The target is a bacterial HTH domain-containing protein.

Target sequence: MKFGISSEQIIEQIQRNPAVTLDEIAAALSVTRRSIEKKIKELRDAGYIRREGSNKSGRWIVNDEV

Starting antibody Fv, numbered sequentially along each chain: VH: DVQLQESGPGLVKPSQSLSLTCTVTGYSITSRGDFNWIRQFPGNKLEWMGYILDSGSIAYNPSLKSRISITRDTSKNQFFLQLNSVTTEDTATYYCAITIDDDQYWGQGTLVTVSA VL: DIVLTQSPTIMSVSPGEKVTLTCSASSSVDSDLLYWYQQKPGSSPKVWIYSASKLASGVPARFSGSGSGTSYSLTISSMEAEDAASYFCLQDEFSPQTFGGGTKLELK

This is the structural model for those sequences.
């Protein structure tokens, strides 16, 4: 799995807590929600992660292959 | 059309609190977006003060630490700024602004002067 | 905090001349989250360029943006009177979001 430094940090946050919100990731990494949204969209479009359920009660699934 | 209007007192005495309202029309403050307060000092320097997100989550500039509070009233479609313990260095034009993806909308700004 | 440095503070340019404004970041920022704003006296700032190089709606084609990492620029291919304004860069990647100090562009 190949990611930039920021992408790797996001994946680590998700692996620790699959129910993590984008706001929580942003706070943990001291970055803006917009920064996280752009990186999450890139990871999602590339097939590295997907969202299961809603924004409030959903969870992230990390795909180990692309 | 998305429009923002700041309102509140233009003159505040030192040590008191500064309170401003951003009234939003043409867009719901619970819709996707970042709902910001930004100020511009004499001499034109701009400072991001903080935001409240569509989720209700908040983030503040650490430079303002515990002096700042950003809240909202979704039934009135308004979000608010409170800045405590003001000094003359808080004299600035205060803007509210909404970021929606790559688009951004600003109010016209309101000057707040902190003076004895 | 990420410091964005814009120099010079004031630049005077004759009509028709090429203008290059610079914005230097204290550490690398994502170009997708690097903005330029135009502000005229008595008005609020307006997003002029987003994602370092993409023009906001209504911005004349004579404007362009470029850069990555710590070095960004806004270019006007041929100065027009209406381009006289203050220009600010902003990074929206790291919290807190930070603006550059601005360059006031004047018509000579």
């Amino acid at each position: 799995m190949k990611f930039g430094i920021s992408s790797e940090q996001i994946i680590e946050q998700i692996q620790r807590n699959p129910a993590v919100t984008l706001d929580e990731i942003a706070a943990a990494l001291s970055v803006t929600r917009r920064s996280i949204e752009k990186k999450i969209k890139e990871l999602r479009d590339a097939g590295y992660i997907r969202r299961e359920g809603s924004n409030k009660s959903g969870r992230w699934i990390v795909n180990d292959e692309v | 059309d998305v429009q923002l209007q700041e309102s509140g007192p233009g003159l505040v005495k030192p040590s008191q609190s500064l309170s401003l309202t951003c009234t939003v029309t043409g867009y719901s403050i619970t819709s996707r977006g970042d709902f910001n307060w930004i100020r511009q000092f004499p001499g034109n320097k701009l400072e991001w003060m903080g935001y409240i997100l569509d989720s209700g989550s908040i983030a503040y500039n650490p430079s303002l630490k515990s002096r700042i509070s950003i809240t909202r009233d979704t039934s009135k479609n308004q979000f608010f700024l409170q800045l405590n313990s003001v000094t003359t260095e808080d004299t600035a034009t205060y803007y509210c602004a909404i970021t929606i993806d790559d688009d951004q909308y600003w109010g016209q700004g309101t000057l707040v002067t902190v003076s004895a | 905090d990420i410091v964005l440095t814009q120099s010079p503070t004031i630049m005077s340019v004759s009509p028709g001349e090429k203008v290059t404004l610079t914005c230097s970041a204290s550490s690398s920022v994502d170009s997708d989250l690097l903005y330029w704003y135009q502000q005229k006296p008595g008005s609020s700032p307006k997003v002029w360029i987003y994602s370092a190089s993409k023009l906001a709606s209504g911005v004349p084609a004579r404007f362009s943006g470029s850069g990555s990492g710590t070095s960004y620029s806004l270019t006007i291919s041929s100065m027009e009177a209406e381009d006289a304004a203050s220009y600010f860069c902003l990074q929206d990647e790291f919290s807190p979001q930070t603006f550059g100090g601005g360059t006031k562009l004047e018509l000579k």

All structures and binding effects here are model predictions, not experimental findings.

## Design 1

Problem. Heavy-chain R32 forms a salt bridge with target E37. Light-chain S95 touches target V31 and shares a backbone hydrogen bond with S30. Would dropping the replacements R32H and S95L mean missing a better predicted binder?

Solution. Yes, predicted binding improves, and this becomes the working design. Histidine hydrogen-bonds to E37, while leucine keeps the backbone bond and lies against target S30, V31 and T32. Covering more of this loop may help, though neither replacement is tested alone.

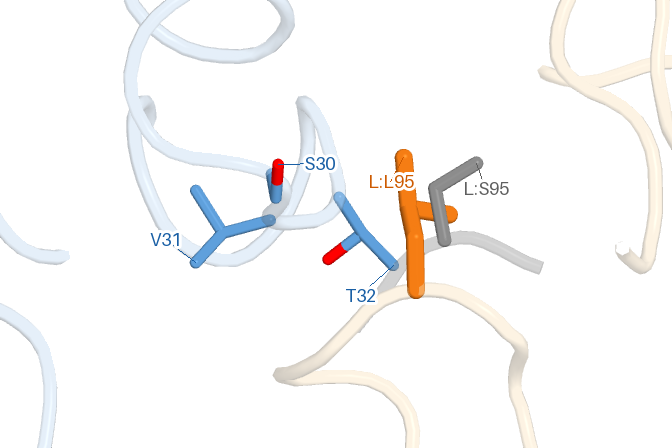
Light-chain S95L beside target S30, V31 and T32, with the old side chain gray, the new one orange and target residues blue. These views use one predicted model apiece and draw its polar contacts as dashes; some don't hold up in repeat predictions, and the text doesn't count them.

## Design 2

Problem. Heavy-chain Y51 hydrogen-bonds to the backbone of target R33, and light-chain L95 covers target S30 to T32. Are Y51N and L95F a predicted gain, loss or wash?

Solution. A loss, so the working design stands. The shorter asparagine makes no lasting contact. Phenylalanine keeps the backbone bond but nestles only against V31, suggesting that a flat ring fits the loop less well.

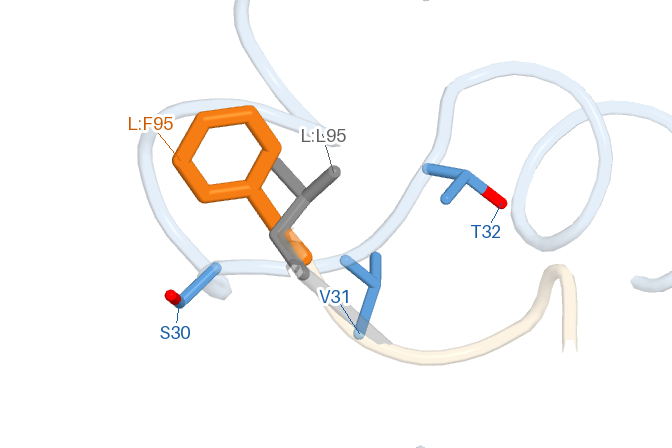
Light-chain L95F with target S30, V31 and T32.

## Design 3

Problem. Heavy-chain D34 forms a salt bridge with target R33 and touches R34, to which the heavy-chain D101 backbone hydrogen-bonds. What happens to predicted binding with D34P and D101N?

Solution. It probably stays level, and neither is kept. Proline loses both contacts, while asparagine retains the bond, which needs no particular side chain. The contacts do not explain why losing the salt bridge costs so little.

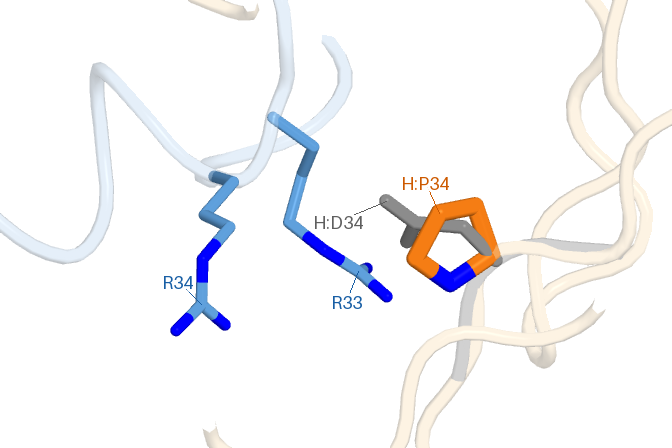
Heavy-chain D34P with target R33 and R34.

## Design 4

Problem. Heavy-chain D34 pairs with target R33 and touches R34, while light-chain L33 rests against target R34, S35 and K38. True or false: D34E and L33F are predicted to favor binding.

Solution. True, and both join the working design. Glutamate gives up the salt bridge and hydrogen-bonds to the R34 backbone. Phenylalanine meets the same residues as leucine, and its broad ring may better cover the long arginine and lysine side chains. Either replacement could be responsible.

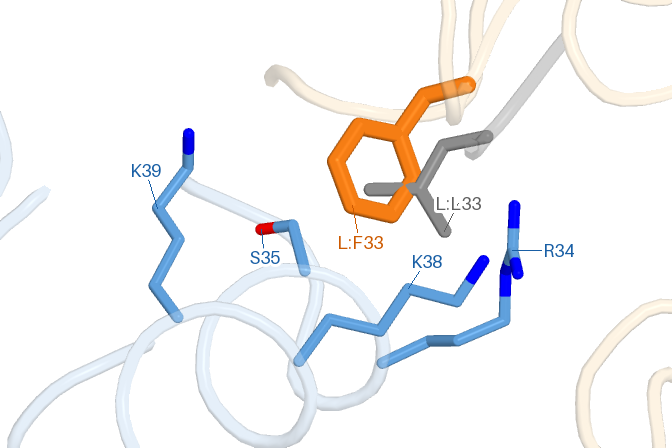
Light-chain L33F with target R34, S35, K38 and K39.

## Design 5

Problem. Heavy-chain D54 forms a salt bridge with target R33, and light-chain L95 lines target S30 to T32. Evaluate D54Y with L95W: is the predicted binder better, worse or equivalent?

Solution. Much worse, and both are discarded. The model finds no reliable arrangement of the complex, so new contacts cannot be read. Added bulk or the missing charge might be responsible.

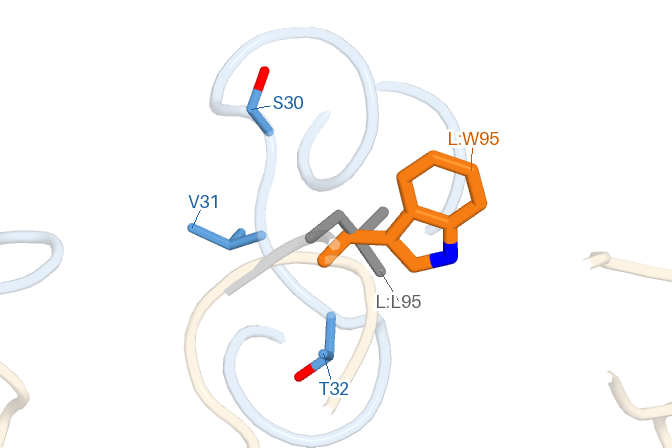
Light-chain L95W with target S30, V31 and T32.

## Design 6

Problem. Heavy-chain Y51 touches target T32 and bonds to the R33 backbone, while heavy-chain L53 leans on R33. Would leaving out Y51D and L53S mean missing a better predicted binder?

Solution. No, predicted binding declines, so they stay out. Aspartate has no stable contact, and serine only grazes target D23 and R33. Heavy-chain G33 and D54 also release R33, suggesting that the smaller side chains leave this arginine poorly supported.

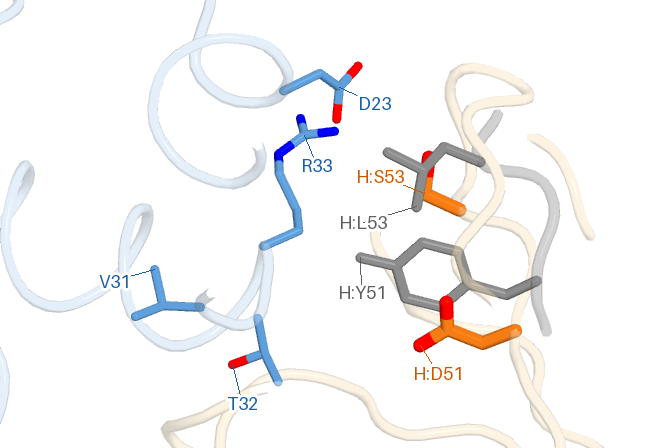
Heavy-chain Y51D and L53S with target D23, V31, T32 and R33.

## Design 7

Problem. Heavy-chain Y51 contacts target T32 and R33, and heavy-chain S55 hydrogen-bonds to target D23. Are Y51D and S55Y a predicted gain, loss or wash?

Solution. A large loss, and neither is kept. Aspartate again makes no lasting contact, and the new tyrosine trades the D23 bond for contact with R33. Heavy-chain H32, G33 and D54 lose their polar links in both Y51D designs, hinting that this aspartate unsettles its surroundings.

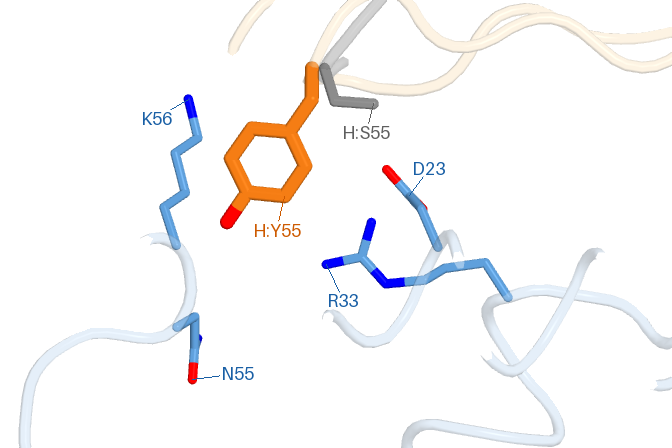
Heavy-chain S55Y with target D23, R33, N55 and K56.

## Design 8

Problem. Light-chain Y35 touches and hydrogen-bonds to target R34, while light-chain L95 covers target S30 to T32. What happens to predicted binding with Y35F and L95W?

Solution. It probably deteriorates sharply, so the working design stands. Without the hydroxyl, phenylalanine merely brushes R34. Tryptophan keeps the loop contacts, reaches target A27 and bonds to the V31 backbone. Those additions may fail to offset the lost R34 bond, or tryptophan may itself be costly, since both designs carrying it fare badly.

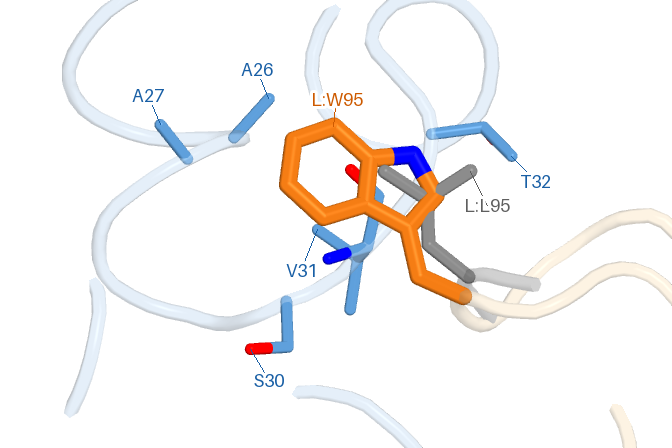
Light-chain L95W with target A26, A27, S30, V31 and T32.

## Design 9

Problem. Heavy-chain H32 touches and hydrogen-bonds to target E37, and heavy-chain S55 bonds to target D23. True or false: H32D and S55Y are predicted to favor binding.

Solution. False; they are predicted to weaken it and are set aside. Aspartate loses contact with E37, plausibly through charge repulsion, and tyrosine only skims D23 and R33. Two acidic target residues each lose a hydrogen-bond partner.

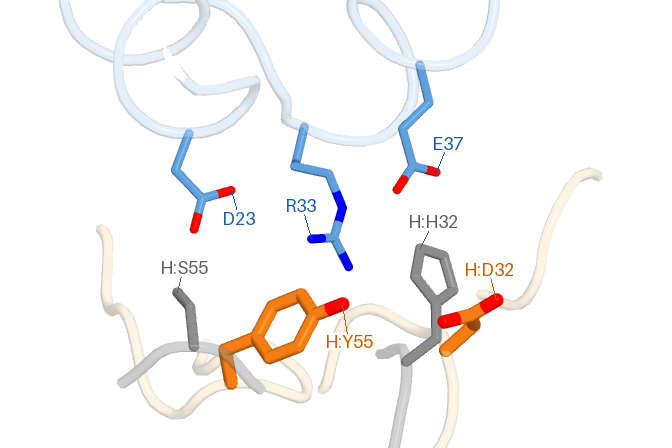
Heavy-chain H32D and S55Y with target D23, R33 and E37.

## Design 10

Problem. Heavy-chain Y51 contacts target T32 and R33, and the heavy-chain D101 backbone bonds to target R34. Evaluate Y51L with D101N: is the predicted binder better, worse or equivalent?

Solution. About equivalent, so the working design stays. Leucine has no persistent contact, and asparagine keeps the backbone bond. Target K38 loses its salt bridge to heavy-chain D102 but gains bridges to light-chain D30 and D32, which may compensate. The tyrosine's contacts are apparently not indispensable.

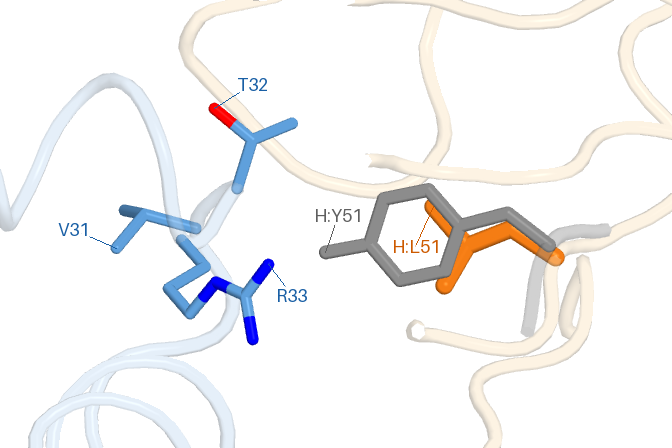
Heavy-chain Y51L with target V31, T32 and R33.

## Design 11

Problem. Heavy-chain Y51 meets target T32 and R33, and light-chain L95 spans target S30 to T32. Would skipping Y51R and L95S mean missing a better predicted binder?

Solution. No, predicted binding falls, and both are dropped. Arginine finds no steady partner and may be unwelcome near the positive R33. Serine keeps the backbone bond but otherwise touches only V31, giving up leucine's wider coverage.

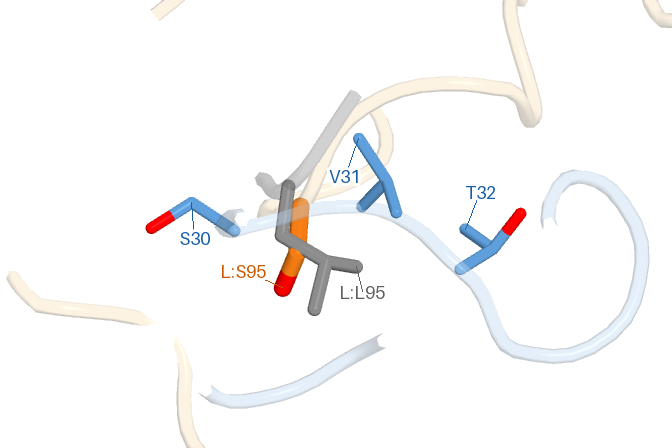
Light-chain L95S with target S30, V31 and T32.

## Design 12

Problem. Heavy-chain L53 rests against target R33, and heavy-chain D54 forms a salt bridge with it. Are L53Y and D54Y a predicted gain, loss or wash?

Solution. A wash, and neither is carried forward. Y53 lies against target R33, R34 and E37 and hydrogen-bonds to E37, while Y54 just grazes E37. The wider contact may balance the loss of the salt bridge and several hydrogen bonds. D54Y is thus tolerated in this pairing, adding to suspicion of light-chain L95W in Design 5.

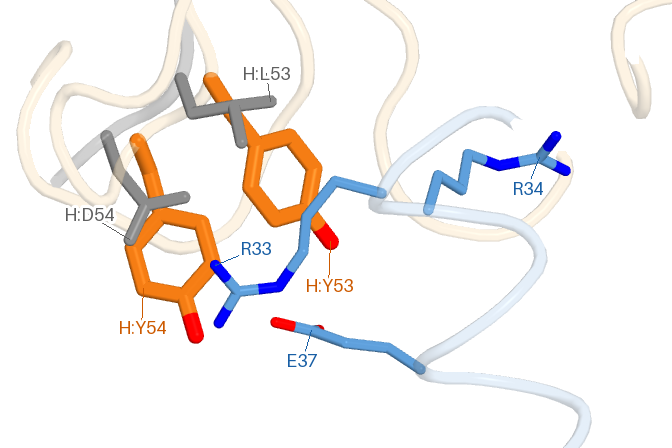
Heavy-chain L53Y and D54Y with target R33, R34 and E37, with the old binder laid onto the new pose.

## Design 13

Problem. Heavy-chain L53 touches target R33, and light-chain F33 covers target R34, S35 and K38. What happens to predicted binding with L53I and F33K?

Solution. It probably deteriorates, so both are rejected. Isoleucine still touches R33. Lysine stays against R34 and S35 but loses K38 and brings a positive charge close to R34, making repulsion a likely contributor.

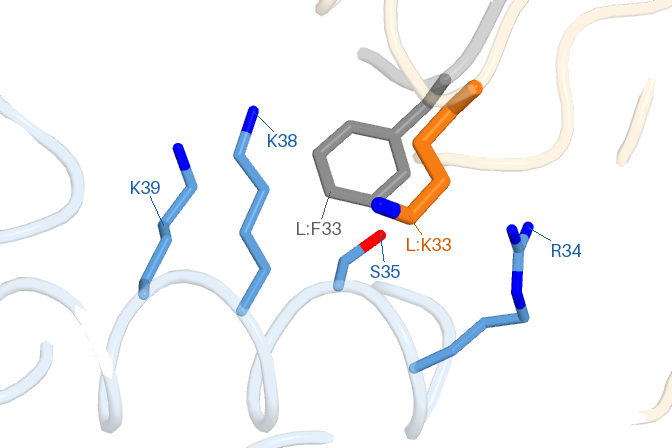
Light-chain F33K with target R34, S35, K38 and K39.

## Design 14

Problem. Heavy-chain Y51 contacts target T32 and R33, and heavy-chain L53 supports R33. True or false: Y51W and L53D are predicted to favor binding.

Solution. False; predicted binding is far worse, and neither is kept. No trustworthy placement of the binder emerges, so the cause is uncertain. Tryptophan may crowd the site, or aspartate may remove useful nonpolar surface.

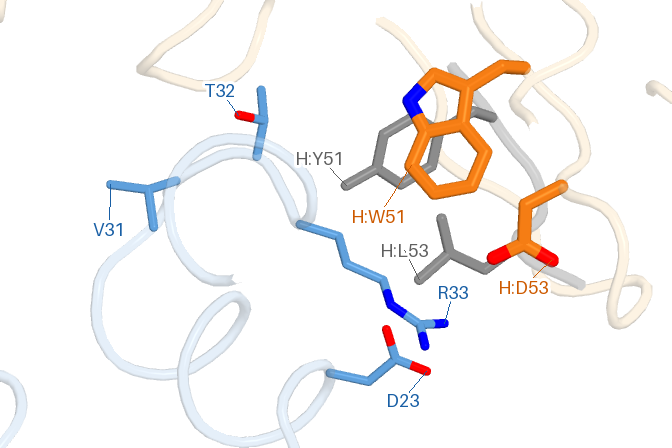
Heavy-chain Y51W and L53D with target D23, V31, T32 and R33.

## Design 15

Problem. Heavy-chain S57 hydrogen-bonds to target D23, and light-chain L95 covers target S30 to T32. Evaluate S57D with L95F: is the predicted binder better, worse or equivalent?

Solution. Much worse, leaving the working design unchanged. Aspartate puts a negative charge beside D23 in place of a hydrogen bond, probably repelling it. Phenylalanine again keeps the backbone bond but lies only against V31, so both replacements may contribute.

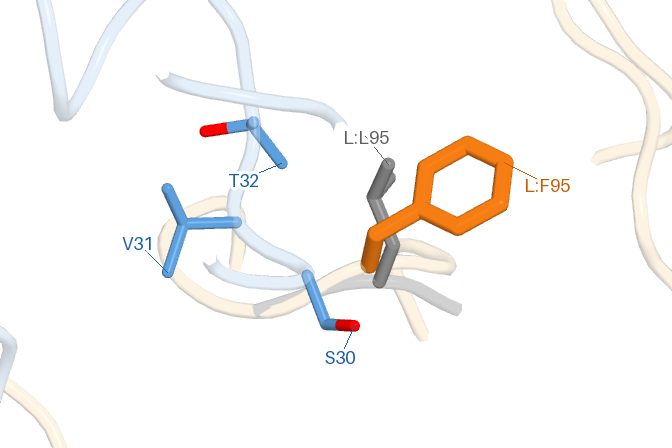
Light-chain L95F with target S30, V31 and T32.

## What the predictions favor

The best overall is Design 4, carrying heavy-chain R32H and D34E with light-chain L33F and S95L. Its predicted binding is far better than the start's, and its interface is modelled with confidence.

Final sequence: VH: DVQLQESGPGLVKPSQSLSLTCTVTGYSITSHGEFNWIRQFPGNKLEWMGYILDSGSIAYNPSLKSRISITRDTSKNQFFLQLNSVTTEDTATYYCAITIDDDQYWGQGTLVTVSA VL: DIVLTQSPTIMSVSPGEKVTLTCSASSSVDSDFLYWYQQKPGSSPKVWIYSASKLASGVPARFSGSGSGTSYSLTISSMEAEDAASYFCLQDEFLPQTFGGGTKLELK

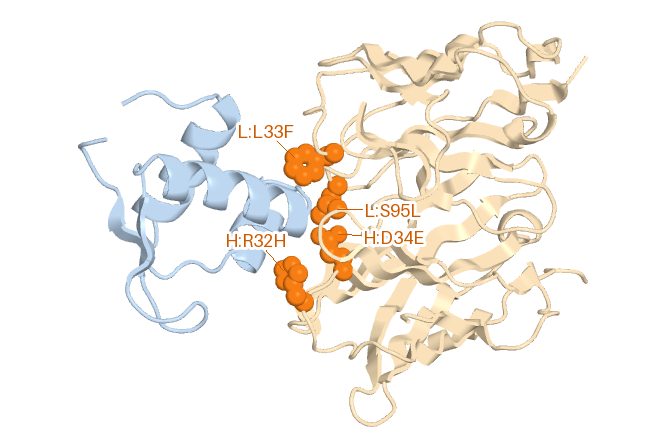
The whole final complex, with the target pale blue, the binder pale orange and side chains that differ from the start as orange spheres.

Because replacements come in pairs, preferences at single positions are inferences. Along the target's basic helix, the predictions favor an aromatic ring at light-chain 33 and a tyrosine at light-chain 35 that hydrogen-bonds to R34. Acidic partners surround them: light-chain D92 for target R34, heavy-chain D102 for R34 and K38, and light-chain D30 and E93 for K39.

The target's S30 to T32 loop is held by backbone bonds from light-chain 92, 93 and 95, with leucine preferred at 95 over serine or large rings. Around target R33, the predictions favor tyrosine or possibly leucine at heavy-chain 51 and a sizeable, largely nonpolar side chain at 53. Heavy-chain E34 and D54 bond to the R34 backbone and to R33 respectively, though some designs lose these links at little predicted cost. Target D23 suits small hydrogen-bond donors at heavy-chain 55 and 57, and target E37 suits histidine at heavy-chain 32.

The predictions argue against acids facing target D23 or E37, a positive charge beside target R34, charged residues at heavy-chain 51, and tryptophan there or at light-chain 95.